The nanobody covered a patch of an HTH hxlR-type domain-containing protein from a Candidatus Bathyarchaeota archaeon. That surface combined isoleucine-rich strands and a lysine with a proline-containing loop and glutamates on a neighbouring helix. All structures and binding effects described here were computed, not measured, and may be mistaken.

Target sequence: MLTKKEKSRNIGIFGKSFVIEILEAVSEKPRRFVDLKEHCPNDKTRTDRLRSLKKNGLLKSIIIEVKGQSFIHYAITEKGEKALNLLQQLEAMTQT

Starting nanobody sequence: EVQLVESGGGLVQAGGSLRLSCVASGITIRSHYMAWYRQPPGNERDWVATIYLRYTDYADSVKGRFTVSRDNAKNTLYLQMNSLEPEDTATYYCWDYDERIWGQGTLVTVSS

The predicted pose of the binder on its target:
């Protein structure tokens, strides 16, 4: 049976490390997994963050050919842009 | 019933300008990764320009002469082509990476 966990508030992703950094990087342009290493160095953490952000509709995957070979790129969604703006506003509040 | 329809092609003198349109139906392209490609006669399709949200990128051969843009209210992608050269002669296609569909193309012929 479905649990109450599936209906719980899903705000915890926004408190996880590297979420803002990843969202900022992909808001500039679509990025491959390897291109995000400088923003989230640990591969397992990066995988987890990207999976969660995609599940919540903040990122999407698109396939782009580079020199005849296909690579998955991560791109920010409109929902992701709105979330990033809100996160940046919250971050600013903690400085005053 | 998802489709992309290009228009605006035609015959133009070298140095001239054209604006191509790609009207999308059955989908909303506001947040789609979109591109223009071109296929010169007897050759393969070459990438021309890409647009995604505020991100744009261009092939070196068209930088400074071509501009890609999107009108979300009309669900339409544009390619403004200035300072056209004979080597720009091709059938121009729009491509939606999210839906993985092509338009049918619009022919641009640039005469010297």
């Amino acid at each position: 049976m479905l649990t109450k966990k599936e209906k719980s508030r899903n705000i915890g992703i926004f408190g996880k490390s590297f979420v803002i950094e990843i969202l900022e990087a992909v808001s500039e342009k679509p990025r491959r997994f390897v291109d995000l290493k400088e923003h989230c160095p640990n591969d397992k953490t990066r995988t987890d963050r990207l999976r969660s952000l995609k599940k919540n509709g903040l990122l999407k995957s698109i396939i782009i050919e580079v020199k005849g070979q296909s690579f998955i790129h991560y791109a920010i969604t409109e929902k992701g842009e709105k979330a990033l703006n809100l996160l940046q506003q919250l971050e600013a509040m903690t400085q005053t | 019933e998802v489709q992309l329809v290009e228009s605006g092609g035609g015959l133009v003198q070298a140095g001239g300008s054209l604006r191509l349109s790609c009207v999308a139906s059955g989908i909303t392209i506001r947040s789609h990764y979109m591109a223009w490609y071109r296929q010169p006669p007897g050759n393969e399709r070459d990438w021309v320009a890409t647009i995604y949200l505020r991100y744009t990128d261009y092939a070196d051969s068209v930088k400074g002469r071509f501009t890609v843009s999107r009108d979300n209210a009309k669900n339409t992608l544009y390619l403004q082509m200035n300072s056209l050269e004979p080597e720009d002669t091709a059938t121009y296609y729009c491509w939606d990476y999210d839906e993985r569909i092509w338009g049918q193309g619009t022919l641009v012929t640039v005469s010297s």

Residues are numbered sequentially along each chain, not by an antibody scheme. Every replacement was made in the binder, and each mutant was compared with the parent sequence, meaning the best design up to that point.

The first replacement was H32D, in CDR1, where the histidine only grazed the target's K60. The predicted outcome for binding was a decline. The mutant could not be placed reliably on the target, and so slight an original contact did not explain why. The histidine may have helped to shape its loop.

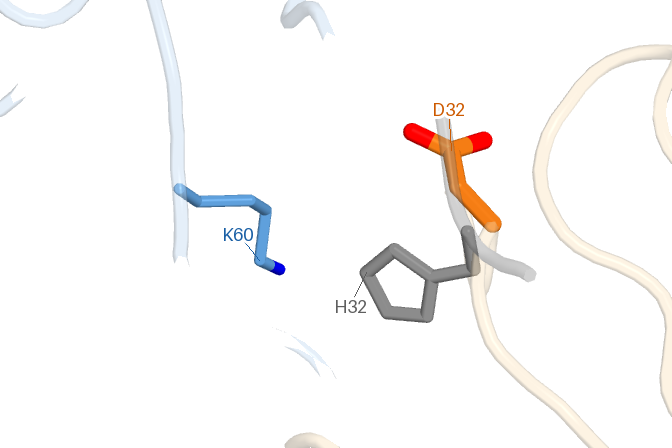
H32D beside the target's K60, with the old side chain in gray, the new one in orange and target residues in blue. In every panel, a dashed line is a polar contact in that particular model; some don't hold up in repeat predictions, and the text doesn't count them.

Y52D replaced a CDR2 tyrosine that lay against the target's K60, A75 and I76 and hydrogen-bonded to the I76 backbone. The modelled interaction suffered, and no dependable binding position emerged. Aspartate was probably too short to cover the same surface, and a charge is costly to bury.

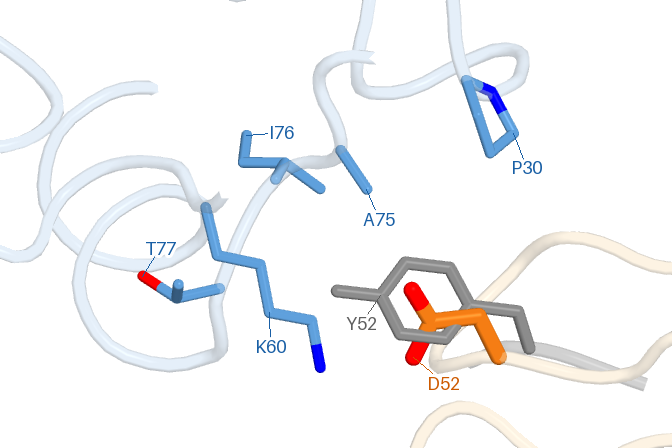
Y52D with the target's P30, K60, A75, I76 and T77.

T56I altered a CDR2 residue with no lasting hold on the target. Modelled in the complex, this mutant seemed no different as a binder. The isoleucine also stayed clear of the target, so its extra hydrophobic surface presumably had nothing to cover.

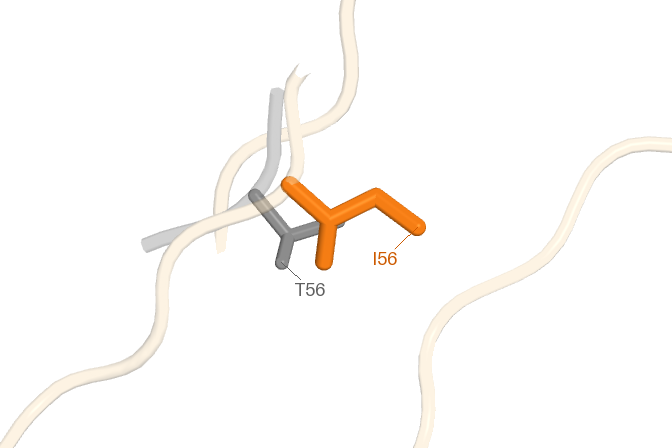
T56I, with no target residue close enough to be drawn.

Y52K returned to the tyrosine that met the target's K60, A75 and I76. It pushed predicted binding downward, leaving the arrangement of the complex uncertain. With both charges now disfavoured, the site appeared to prefer a neutral side chain, perhaps a flat one.

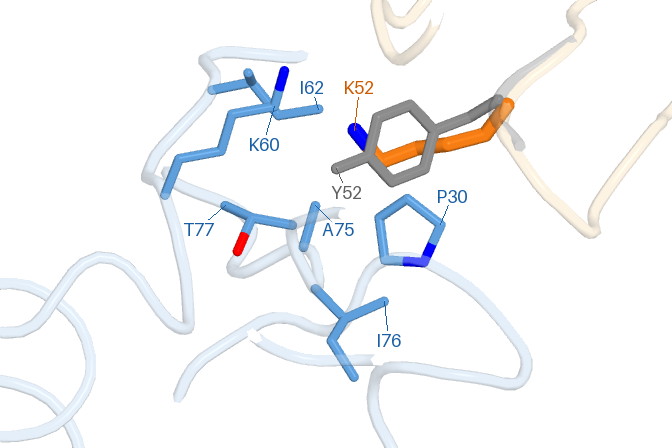
Y52K, laid onto the parent's pose, with the target's P30, K60, I62, A75, I76 and T77.

In CDR3, Y97R exchanged a tyrosine that rested on the target's I64. The computed result was a decline, with no trustworthy placement of the binder. A flexible, charged arginine was probably a poor substitute for a ring against an isoleucine.

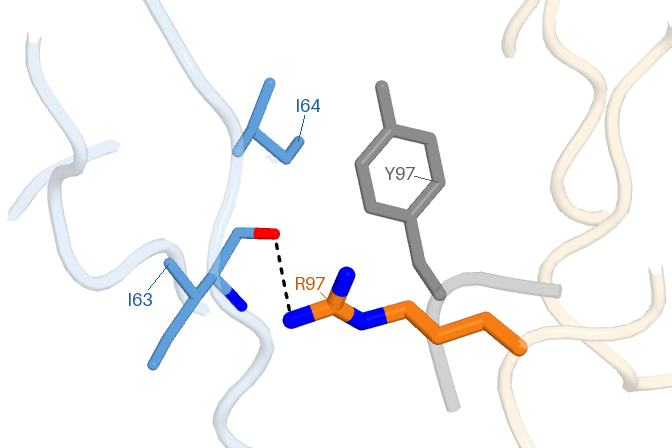
Y97R near the target's I63 and I64.

L53E changed a CDR2 leucine that nestled against the target's I76 and E81. The predicted interaction weakened, and the mutant found no convincing position. Glutamate would have brought a negative charge close to the target's E81 and E78 while removing a nonpolar partner for I76.

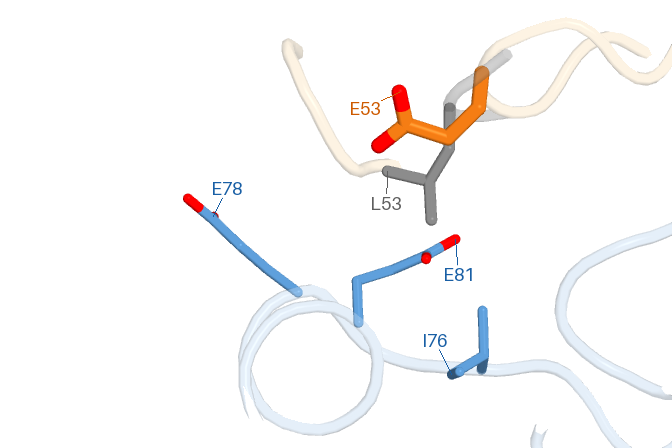
L53E with the target's I76, E78 and E81.

L53A shortened that same leucine, the neighbour of the target's I76 and E81. In the model this mutant looked like a weaker binder, again without a reliable placement. Since alanine added no charge, repulsion could not be the whole story at this position. The leucine's nonpolar bulk seemed to matter in itself.

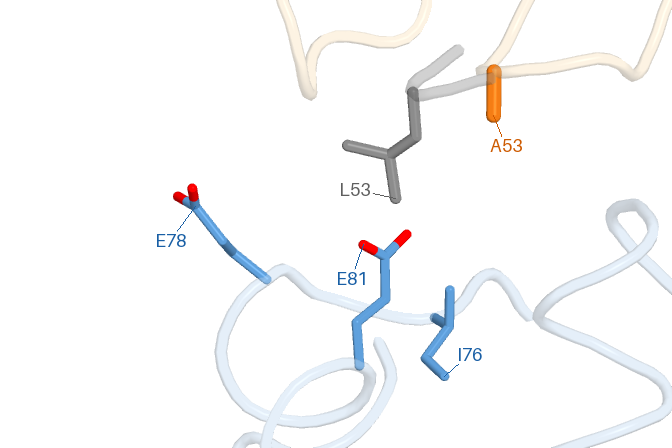
L53A with the target's I76, E78 and E81.

S31N replaced a CDR1 serine that touched and hydrogen-bonded to the target's E78, while its backbone bonded to the target's K60. Predicted binding essentially stayed put. Asparagine kept the backbone bond and still leaned on E78 but lost the hydrogen bond to it, suggesting that this bond contributed little.

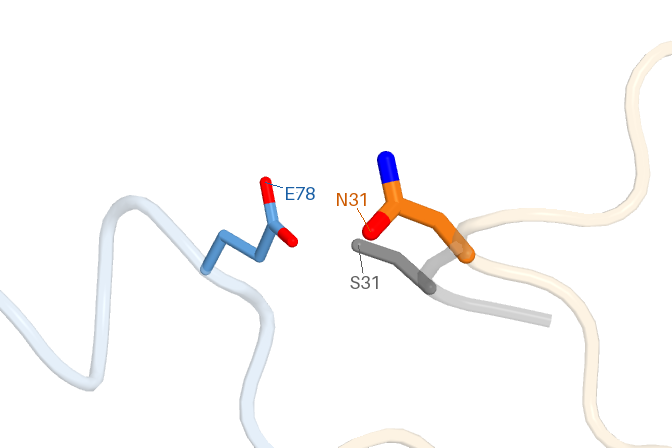
S31N beside the target's E78.

S31G removed the side chain of that serine, which met the target's E78 as its backbone held K60. The predicted outcome was an improvement, and this mutant became the parent sequence. Glycine retained only the backbone bond to K60. Lost contacts alone could not explain a gain, but glycine may have relieved crowding or allowed a more comfortable loop conformation.

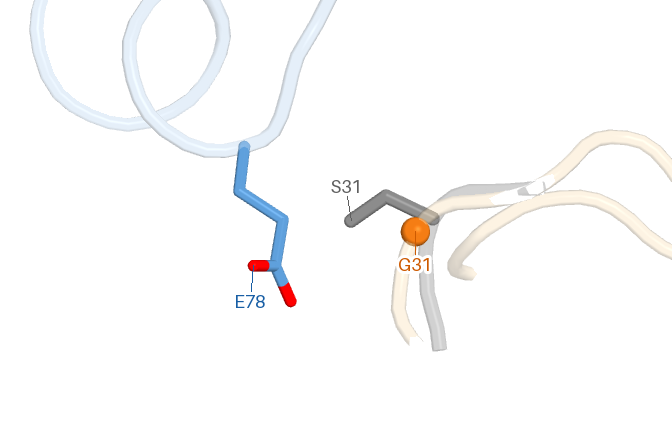
S31G beside the target's E78.

R30K changed the CDR1 arginine that lay along the target's E78 and formed a salt bridge with it. The computed interaction suffered, and the binder's position became uncertain. Lysine preserved the charge, so the likely loss was arginine's reach and its flat guanidinium group, which can engage both oxygens of a carboxylate.

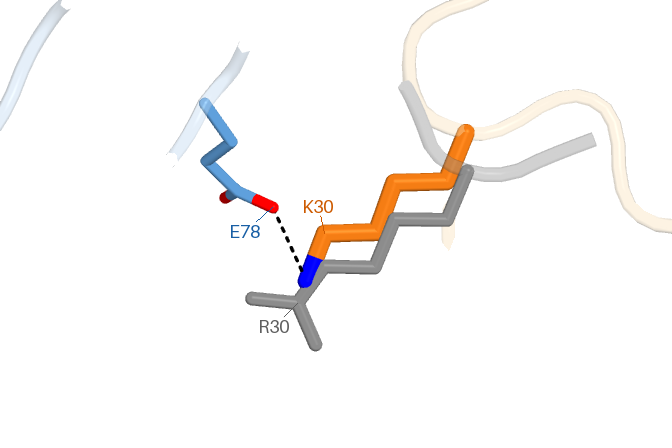
R30K beside the target's E78.

Y52H again replaced the tyrosine that touched the target's K60, A75 and I76 and bonded to the I76 backbone. In the modelled complex this mutant appeared to be a stronger binder, and it became the parent sequence, carrying S31G/Y52H. Histidine gave up the K60 contact but kept the others, including the hydrogen bond. Unlike aspartate or lysine, it offered a ring that could donate this bond while remaining neutral, and its smaller size may have fitted better than tyrosine.

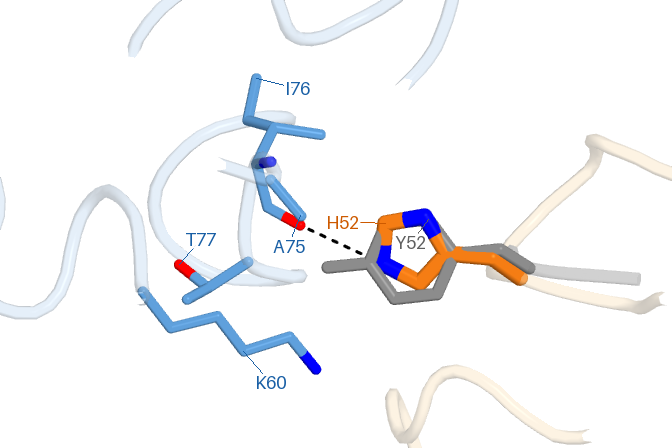
Y52H with the target's K60, A75, I76 and T77.

Y33M replaced a CDR1 tyrosine that spanned the target's P30, I62 and I64. It drove predicted binding sharply upward, so the parent sequence now carried S31G/Y33M/Y52H. Methionine touched P30 and I64 but not I62, and the binder's H52 stopped pressing against I76 while keeping its hydrogen bond. The contacts did not account for so large a gain. Possibly a flexible, nonpolar chain settled into this hydrophobic patch more easily than a rigid ring.

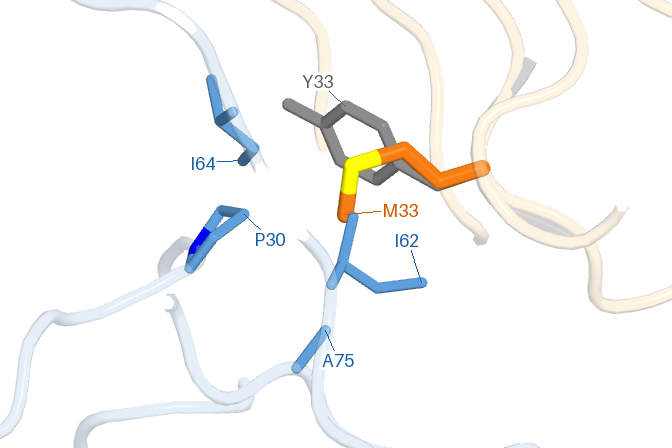
Y33M with the target's P30, I62, I64 and A75.

Y97K altered the CDR3 tyrosine, which in this parent covered the target's I62 as well as I64. The predicted outcome was a steep decline. Lysine reached I62 but lost I64, and a contact gained between the binder's H52 and the target's A75 did not compensate. As with arginine, a charged chain seemed ill suited to these isoleucines.

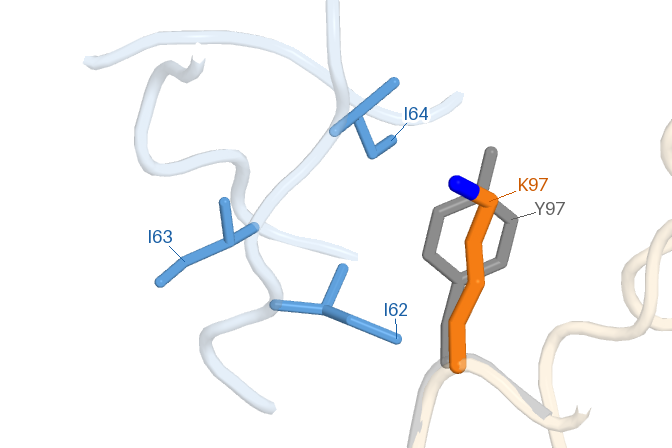
Y97K with the target's I62, I63 and I64.

Y55K changed a CDR2 tyrosine that lay over the target's loop residues K29 and P30. The modelled interaction was weakened. Lysine touched the target's E28 instead, without a salt bridge, and the binder's R30 lost its close packing with the target's E78. Aromatic rings sit well on proline, and giving up that pairing was a likely cost.

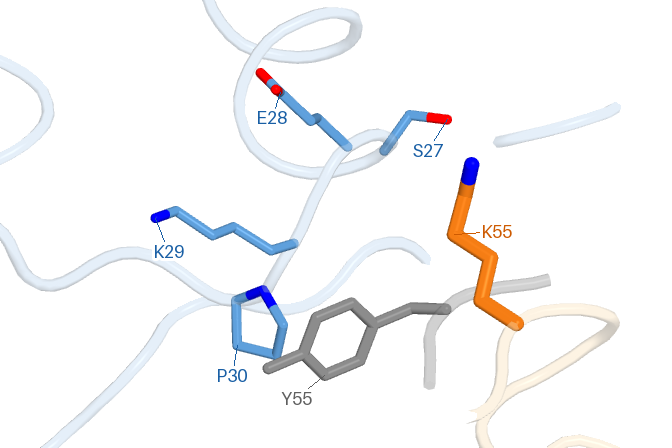
Y55K with the target's S27, E28, K29 and P30.

R100P replaced a CDR3 arginine that only brushed the target's I63. In the model, the mutant bound about as well as the parent sequence. Proline made no persistent contact, which suggested that the arginine had added little and that the loop tolerated a stiffer backbone here.

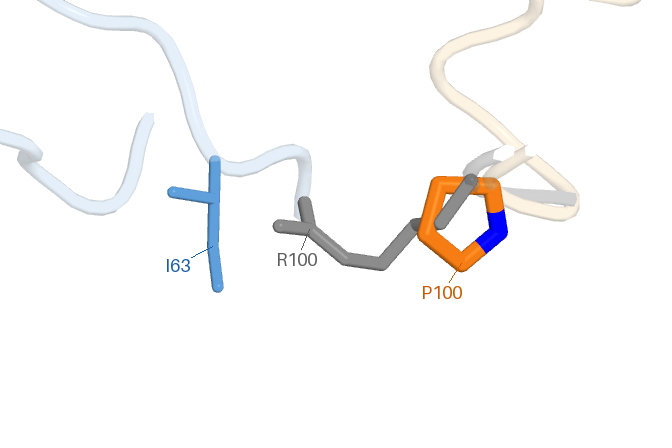
R100P near the target's I63.

Y97W enlarged the ring that covered the target's I62 and I64. It sent predicted binding sharply downward. Tryptophan kept I64 but traded I62 for I63, and the binder's R100 gained a hydrogen bond to the I63 backbone. The larger ring may have shifted CDR3 out of its better position. Taken with arginine and lysine, this implied that tyrosine's size and shape mattered, and that being aromatic was not enough.

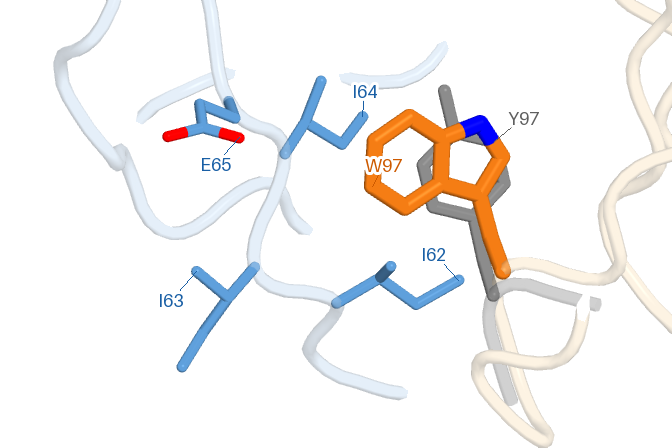
Y97W with the target's I62, I63, I64 and E65.

H52K replaced the histidine that hydrogen-bonded to the backbone of the target's I76. The computed outcome was a large decline, and the complex could no longer be modelled with any assurance. Lysine can also donate hydrogen bonds, but it had now been disfavoured here in two backgrounds, supporting the inference that the site preferred a neutral ring.

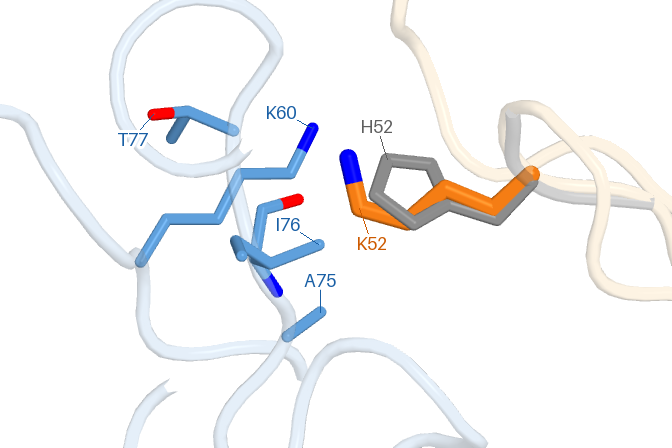
H52K, laid onto the parent's pose, with the target's K60, A75, I76 and T77.

The best design overall was S31G/Y33M/Y52H. It was predicted to bind far better than the starting nanobody, and its interface was modelled with confidence.

Final sequence: EVQLVESGGGLVQAGGSLRLSCVASGITIRGHMMAWYRQPPGNERDWVATIHLRYTDYADSVKGRFTVSRDNAKNTLYLQMNSLEPEDTATYYCWDYDERIWGQGTLVTVSS

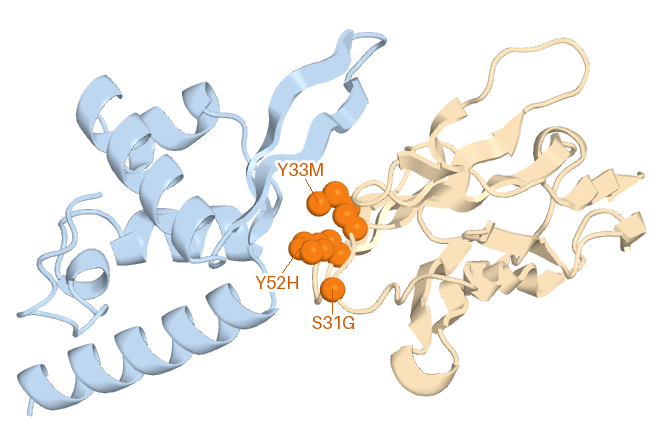
The whole final complex, with the target in pale blue, the binder in pale orange and the positions changed from the start as orange spheres.

For this target, the predictions favoured a closely fitted nonpolar centre with polar anchors around it. The binder's M33 covered the target's P30 and I64, its Y97 covered I62 and I64, its Y55 lay on K29 and P30, and its L53 filled the space by I76, E78 and E81. Those sites appeared to want, respectively, a flexible hydrophobic chain, a tyrosine-sized ring, an aromatic face and a nonpolar side chain larger than alanine.

Among the anchors, the predictions favoured a small ring at binder position 52 to bond with the target's I76 backbone, glycine at 31 with its backbone bond to the target's K60, and arginine over lysine at 30 to pair with the target's E78. The binder's R54 and D98 formed salt bridges with the target's E81 and K60, respectively, though neither was varied. Binder positions 56 and 100 tolerated the replacements tried. The predictions argued against charged side chains at binder positions 52, 53, 55 and 97, aspartate at 32 and tryptophan at 97. They also cautioned against adding contacts for their own sake, since each retained replacement touched fewer target residues than the residue it replaced.